The site on this target, an SCP domain-containing protein from Haloferacaceae, poses a problem of mixed chemistry. Its helices present a small hydrophobic patch with glutamates and an aspartate on one side and several arginines on the other. A binder has to cover the patch while accommodating both kinds of charge. The starting design is a 63-residue minibinder with two helices.

Target sequence: MDTEPIHVETLVHHFVNEVRTDHGLSELAYDKDLERIARAHSEAMADRRFFSHTTPDGRSAFDRYVSHGYWSSTQRRRRCGENISRRTFRLSRIEGVSERRRARAVTELARTVVDGWMGSAGHRRNVLGQKWEREGVGAAIDASGSGSDTVRLYVTQNFA

Starting binder: MRRRLLTLAERDALFLRRLDKFAEQGNTSPEGFAAFVAQFRREWRRLRRANGVSDRDFRLRRS

Co-folded model of the target and the binder:
Amino acid sequence: MDTEPIHVETLVHHFVNEVRTDHGLSELAYDKDLERIARAHSEAMADRRFFSHTTPDGRSAFDRYVSHGYWSSTQRRRRCGENISRRTFRLSRIEGVSERRRARAVTELARTVVDGWMGSAGHRRNVLGQKWEREGVGAAIDASGSGSDTVRLYVTQNFA
Amino acid sequence: MRRRLLTLAERDALFLRRLDKFAEQGNTSPEGFAAFVAQFRREWRRLRRANGVSDRDFRLRRS
């Protein structure tokens, strides 16, 4: 089922850059290739029901950047970083509600994702990494329990 | 003009007010959200400059 309404990626990016500037760091530029890498991993986690930086067939985040062709063959510095999040939420908070209520719910969800990363030392280190220049964010929903109001949101953030 | 330090709570309140107006206009596509966020960040930076607080000098408040 294609659950169209969650456009959480832009709001996650906004809150990441809010947190970075609050800590005296530069904002990350948004990178559409990193977004595609991130979305593909979120989709894999939703479709195959795992939660890990490493796919069931053993591919790391680095391997996914390589598979995407993110770096040129001559590029000497290959920076790679990744955060992932899994959240449950009620689909009825965003479907069949006013645009205002939906926007607020998606905003709250995005803030919860970033707050969760900031509450974990490893994830926080990535969010506040001084070496990063850009990021992409990609999300996917596992609604495989069709008819259930509770769904899982997977969010992946990739840096370079 | 009177200048004062703007709090993080004031930023959050401003964001929600702008979000409500944006959502009432009905365009919550990914492109619409991106434009909204970009506009909000421009407005927030302008407000900080007008109130005498630079991006480098901004600090989190404990209250």

All structures and binding effects described here are computed, and none has been measured.

At the outset, binder Phe15, Leu19 and Phe33 lie over the patch around target Leu11 and Thr107. Binder Arg11 pairs with target Glu18 and Asp22, while binder Asp12 and Asp20 face the target's arginines. Each variant is built from and compared with the reference, the best design up to that point.

## Variant 1

With L19D, R41Y and L60W, the design is predicted to bind much worse, and it has no reliable placement on the target. Binder Leu19 had rested against target Ala103, Arg104 and Thr107, where an aspartate would probably be costly to bury. Tyr41 cannot make arginine's salt bridge to target Glu27, and Trp60 adds bulk beside target Asp22. Any of the three could be responsible.

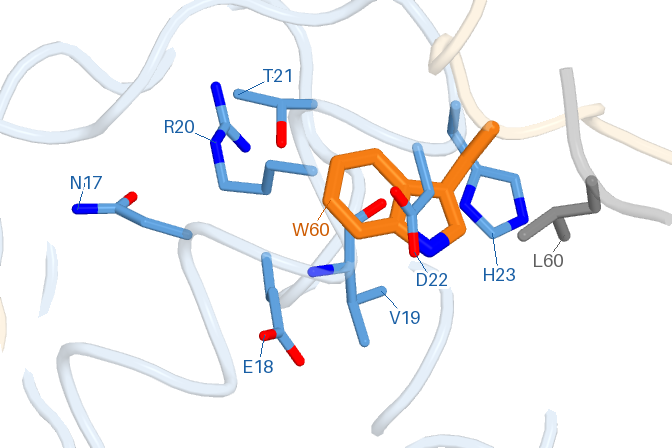
L60W laid onto the earlier pose near target Glu18, Thr21 and Asp22, with the old side chain gray, the new one orange and target residues blue. In every panel, a dashed line is a polar contact in that particular model; the description keeps to bonds found in a majority of the models.

## Variant 2

F15N, L16W and L60T bring a steep fall in predicted affinity. The binding mode becomes uncertain, so only the old contacts can guide us. Binder Phe15 had covered target Leu11, His14 and Thr107, a surface that a small, polar asparagine is unlikely to fill. Tryptophan may also crowd target Arg104, and Thr60 offers less to target Asp22 than leucine did.

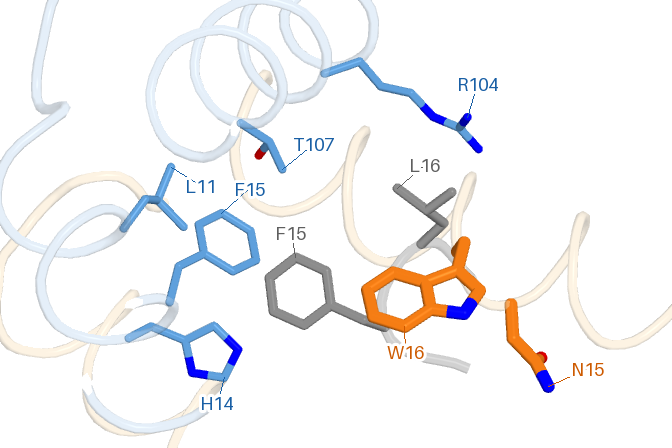
L16W and F15N laid onto the earlier pose, with target Leu11, His14, Phe15, Arg104 and Thr107.

## Variant 3

The variant carrying D12E, E24L and F58Y is predicted to bind far worse, with no dependable pose. Binder Asp12 bridges to target Arg111 but sits near the like charge of target Glu18, so even one extra methylene might upset the balance. Binder Glu24 had no persistent contact, and Phe58 leaned on target Asp22. The contacts do not readily explain so large a loss.

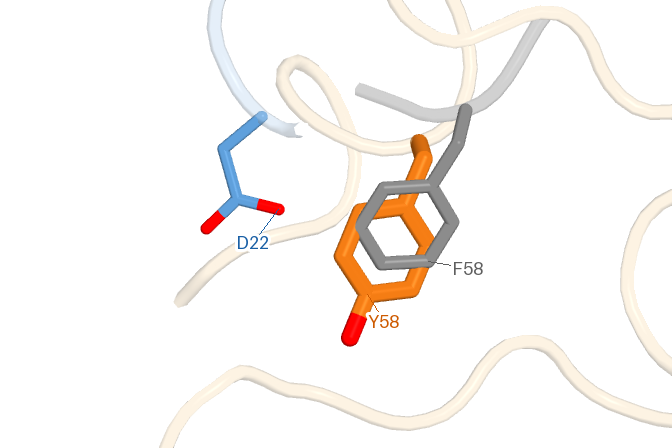
F58Y beside target Asp22.

## Variant 4

L8R and D20Q raise predicted affinity, and this variant becomes the reference. Binder Leu8 only grazed target Asp22, whereas Arg8 forms a salt bridge with target Asp115 and lies along target Arg111 despite their like charge. Gln20 gives up aspartate's salt bridges to target Arg100 and Arg104, but hydrogen-bonds to the Arg100 backbone.

The binder also shifts. Its Glu24 now pairs with target Arg100, its Phe15 meets the target's Phe15, and its Leu19 trades target Thr107 for Ile6, while its Thr28 loses a hydrogen bond to target Glu99. The gain may come from either substitution or from the new seating.

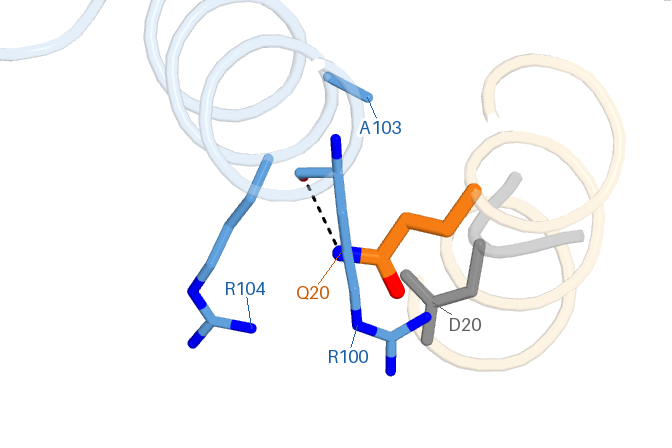
D20Q with target Arg100, Ala103 and Arg104.

## Variant 5

Combining R8D, R11M and R41L lowers predicted affinity sharply and leaves the pose unresolved. All three binder arginines had acidic partners on the target: Asp115 for Arg8, Glu18 and Asp22 for Arg11, and Glu27 for Arg41. In this reference, Arg41 also hydrogen-bonds to target His14. Removing these positive charges, and reversing one, probably undoes the electrostatic match.

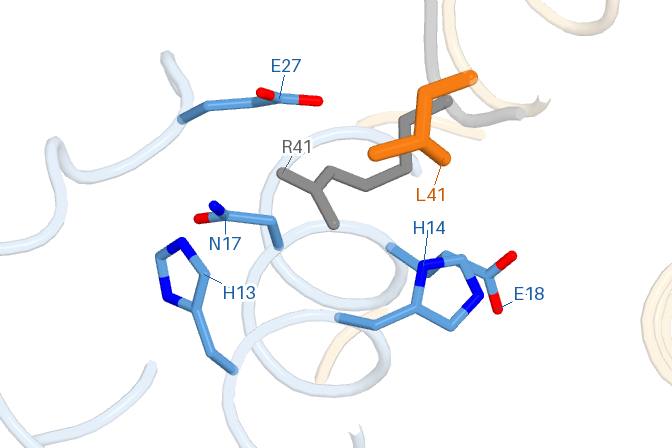
R41L laid onto the earlier pose, with target His14, Asn17, Glu18 and Glu27.

## Variant 6

D12P with E24D is predicted to bind much worse, and no clear complex emerges. Proline removes the salt bridge from binder position 12 to target Arg111 and probably distorts the first helix. Asp24 keeps its charge but may be too short to pair with target Arg100 as glutamate did.

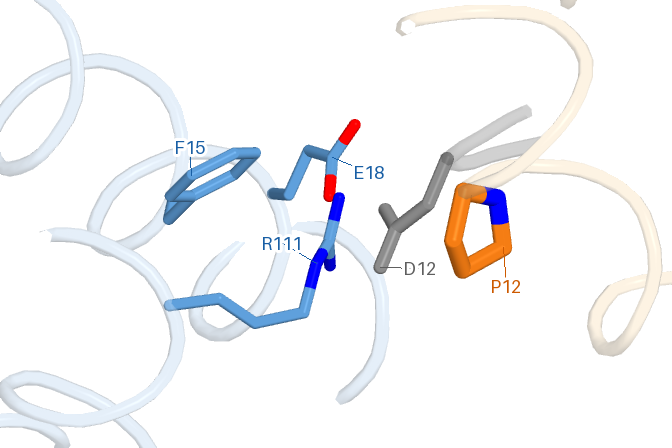
D12P with target Phe15, Glu18 and Arg111.

## Variant 7

Predicted affinity drops steeply with L16N, P30L and F40P, and the binder's position is uncertain. Binder Leu16 had lain against target Arg104, and Phe40 against target His14, while Pro30 only brushed target Pro5 and His7. Asparagine offers less nonpolar surface, and a proline at 40 both removes a ring and threatens the second helix.

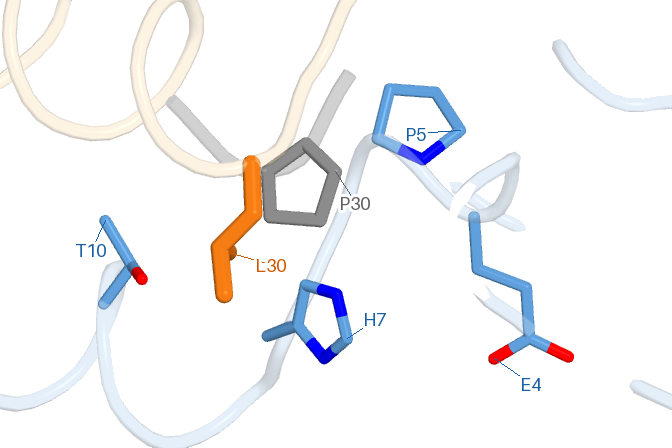
P30L near target Glu4, Pro5, His7 and Thr10.

## Variant 8

The pair D12V and L16W is predicted to bind far worse, again without a trustworthy pose. Valine cannot pair with target Arg111, and tryptophan may not fit where leucine met target Arg104. Every replacement so far at binder position 12 or 16 has accompanied a large loss, though always alongside other substitutions.

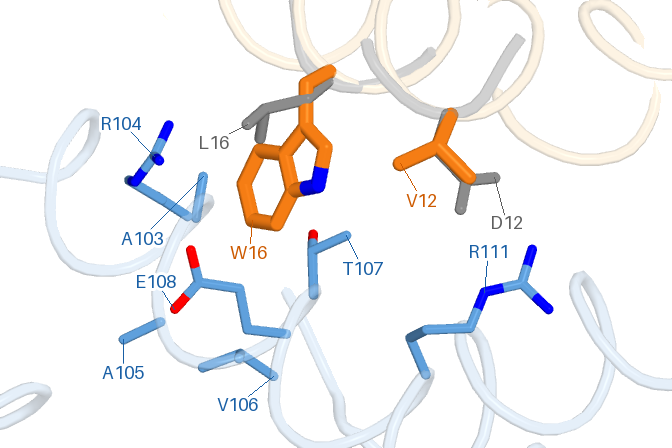
L16W and D12V laid onto the earlier pose, with target Arg104, Thr107, Glu108 and Arg111.

## Variant 9

R11K and R41K lower predicted affinity, although a defined pose remains. Binder Lys11 keeps the salt bridge to target Glu18 but loses Asp22. Lys41 still pairs with target Glu27 but gives up arginine's contacts with His14, Asn17 and Glu18. Since charge is conserved, the loss suggests that arginine's reach and broad guanidinium group matter at one or both positions.

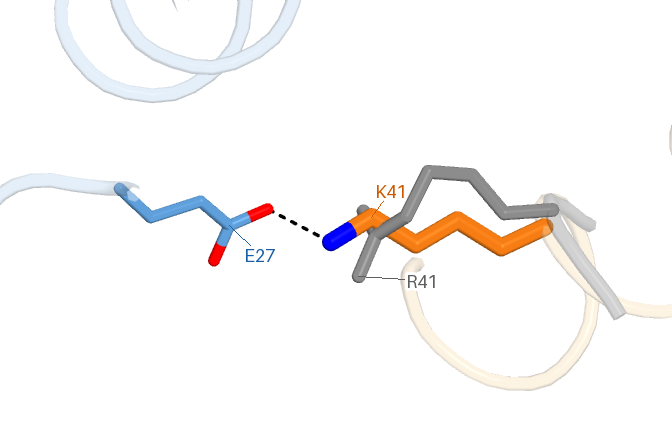
R41K and target Glu27, with the old binder laid onto the new pose.

## Variant 10

With Q20M and R48Y, predicted affinity falls a long way. Binder Met20 still touches target Arg100 but cannot donate glutamine's hydrogen bond to its backbone. Tyr48 loses the hydrogen bond that arginine made to the backbone of target Thr21. Binder Arg11 also loses its salt bridge to target Glu18, so the damage seems to spread beyond the substituted positions.

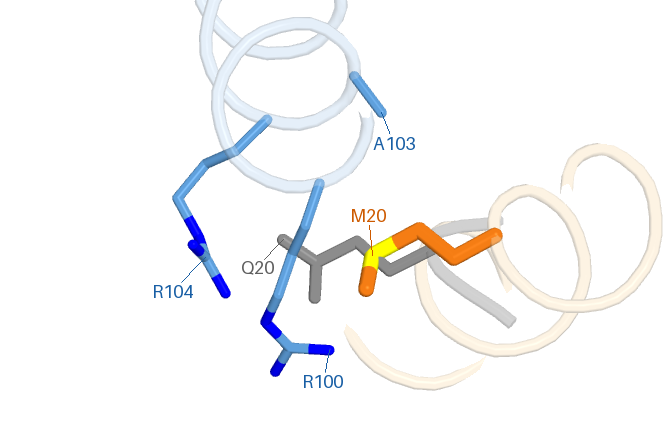
Q20M with target Arg100, Ala103 and Arg104.

## Variant 11

L19F, A23V and F58M give a design that is predicted to bind better, and all three are carried forward. Where binder Leu19 touched target Ile6 and Ala103, Phe19 reaches Leu11, Ala103 and Val106. Val23 settles against target Glu99, which alanine hardly reached. Met58 only skims target Thr21 and Gly24, and binder Arg48 gains a salt bridge to target Asp22. Fuller coverage of the hydrophobic patch is a plausible cause, but no substitution is tested alone.

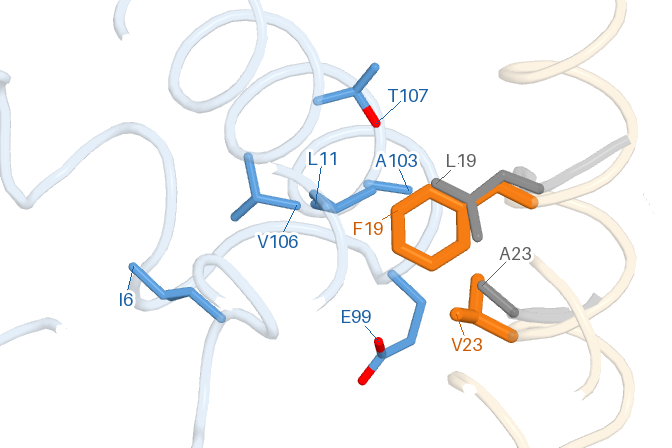
L19F and A23V with target Ile6, Leu11, Glu99, Ala103, Val106 and Thr107.

## Variant 12

This variant, with R11K and L47F, is predicted to bind worse. Binder Lys11 now keeps the salt bridge to target Asp22 and loses the one to Glu18, the reverse of variant 9. Position 47 stays clear of the target. The likeliest reading is that lysine serves only one of the carboxylates that arginine spans.

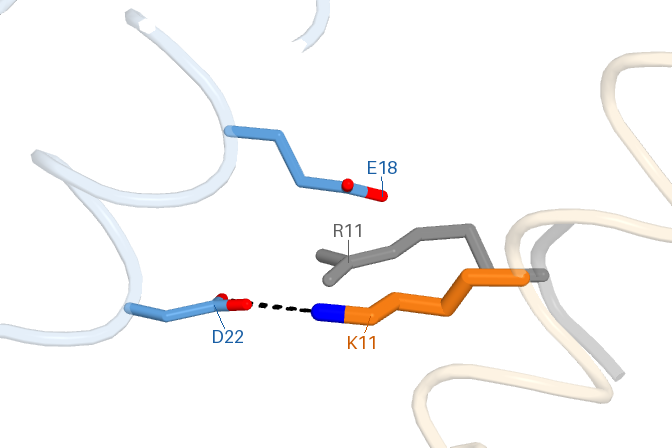
R11K with target Glu18 and Asp22.

## Variant 13

R3K and A50T reduce predicted affinity. Neither binder position has a lasting contact with the target, before or after. Some packing is lost elsewhere, including that of binder Phe15 against target Thr107, but the contacts do not show why.

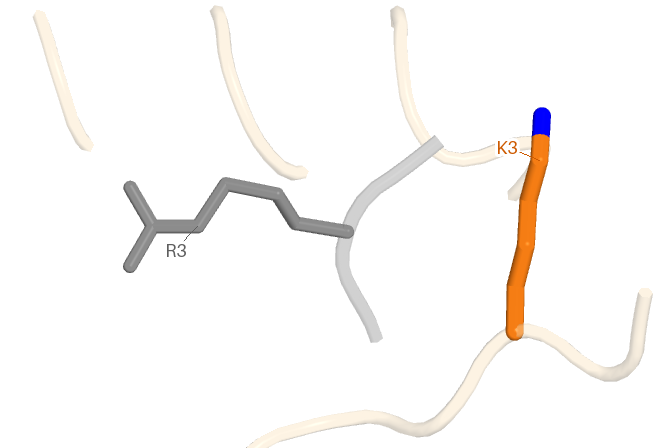
R3K, with the old binder laid onto the new pose and no target residue close enough to draw.

## Variant 14

Predicted affinity falls with Q20M and M58F. Binder Gln20 had been hydrogen-bonding to both the backbone and side chain of target Arg100. Methionine lies against Arg100 and Arg104 but replaces neither bond. Phe58 remains marginal, and binder Arg48 loses its bridge to target Asp22. Together with variant 10, this suggests that nonpolar contact is a poor exchange for the amide at position 20.

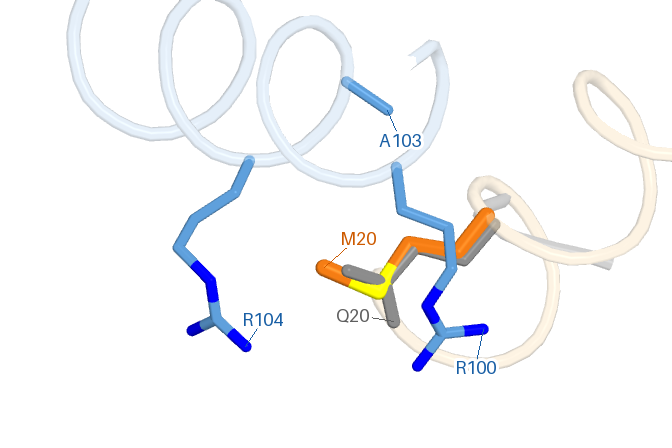
Q20M beside target Arg100, Ala103 and Arg104.

## Variant 15

R11K together with S29D is predicted to bind much worse. Binder Lys11 again pairs only with target Asp22, and this time it no longer lies against Glu18. Loop position 29 stays off the target with either side chain. The lysine fits the earlier pattern, but the contacts do not fully account for the size of the drop.

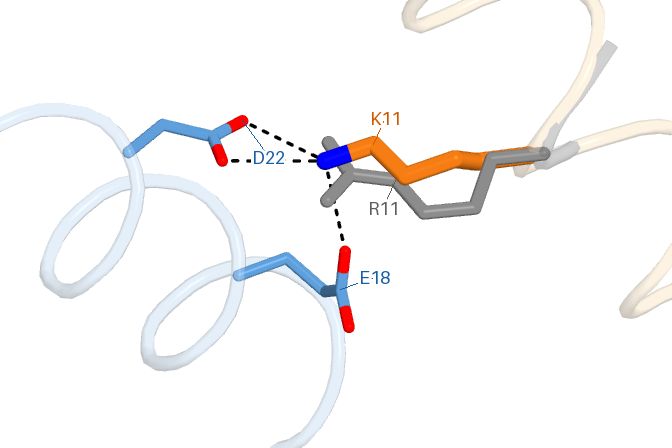
R11K beside target Glu18 and Asp22.

## Variant 16

E24L, T28Q and R41M cause a large fall in predicted affinity, with no convincing pose. Binder Leu24 cannot form a salt bridge with target Arg100, nor Met41 with target Glu27, and Met41 would also forfeit the hydrogen bond to target His14. Binder Thr28 had only grazed target His7, so the charged positions are the likelier causes.

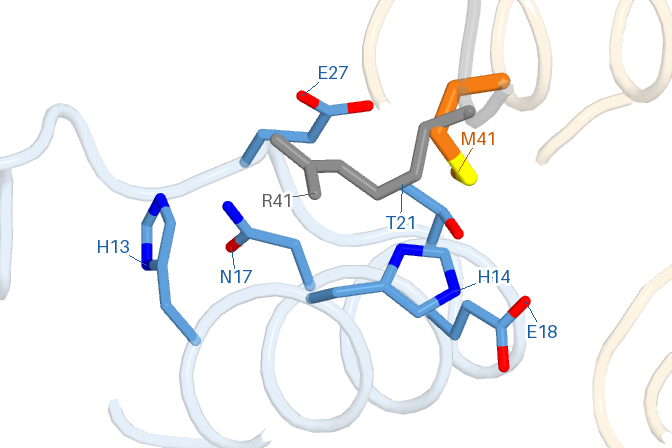
R41M with target His14, Asn17, Glu18, Thr21 and Glu27.

## Variant 17

With L5P and R18M, predicted affinity rises, and the variant becomes the reference. Neither binder position engages the target, yet the pose shifts. Binder Phe19 and Phe22 come against target Ile6, and binder Thr28 hydrogen-bonds to the backbone of target Glu4. In exchange, contacts with target Val106, His7 and Thr10 are lost from binder Phe19, Phe33 and Val37, respectively. The effect is presumably indirect, perhaps through the binder's own conformation.

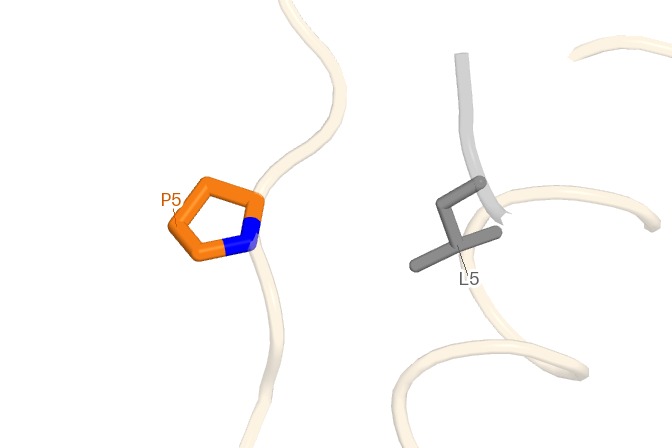
L5P, with the old binder laid onto the new pose and no target residue close enough to draw.

## The resulting design

Variant 17 is the best overall. It carries L5P, L8R, R18M, L19F, D20Q, A23V and F58M, has a confidently modelled interface, and is predicted to bind far better than the start.

Final binder: MRRRPLTRAERDALFLRMFQKFVEQGNTSPEGFAAFVAQFRREWRRLRRANGVSDRDMRLRRS

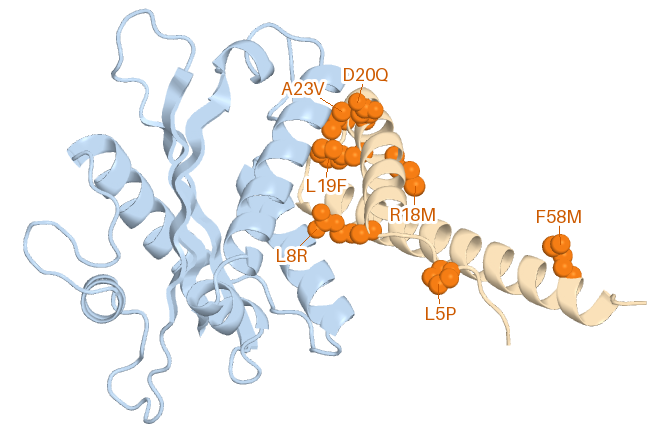
The final complex, with the target pale blue, the binder pale orange and side chains that differ from the start as orange spheres.

## What the target wants

The predictions favor an aromatic center with matched polar groups around it. Binder Phe15, Phe19, Phe22 and Phe33 cover the patch formed by target Ile6, Leu11, Phe15, Ala103 and Thr107. Binder Val37 and Phe40 sit against target His14, Leu16 against Arg104, and Val23 against Glu99.

Toward the target's acids, they favor arginine: at binder position 11 to span Glu18 and Asp22, at 41 for Glu27, and at 8 for Asp115. Toward its arginines, they favor binder Asp12 for Arg111, and Gln20 and Glu24 for the hydrogen bonds and salt bridge to Arg100.

They disfavor lysine at binder position 11, methionine at 20, tryptophan at 16, small polar residues in the hydrophobic center, prolines within the contacting helical turns, and uncharged replacements for the salt-bridging residues. Because every variant combines substitutions, these preferences are inferences, best supported where a pattern recurs, as at positions 11, 20 and 41.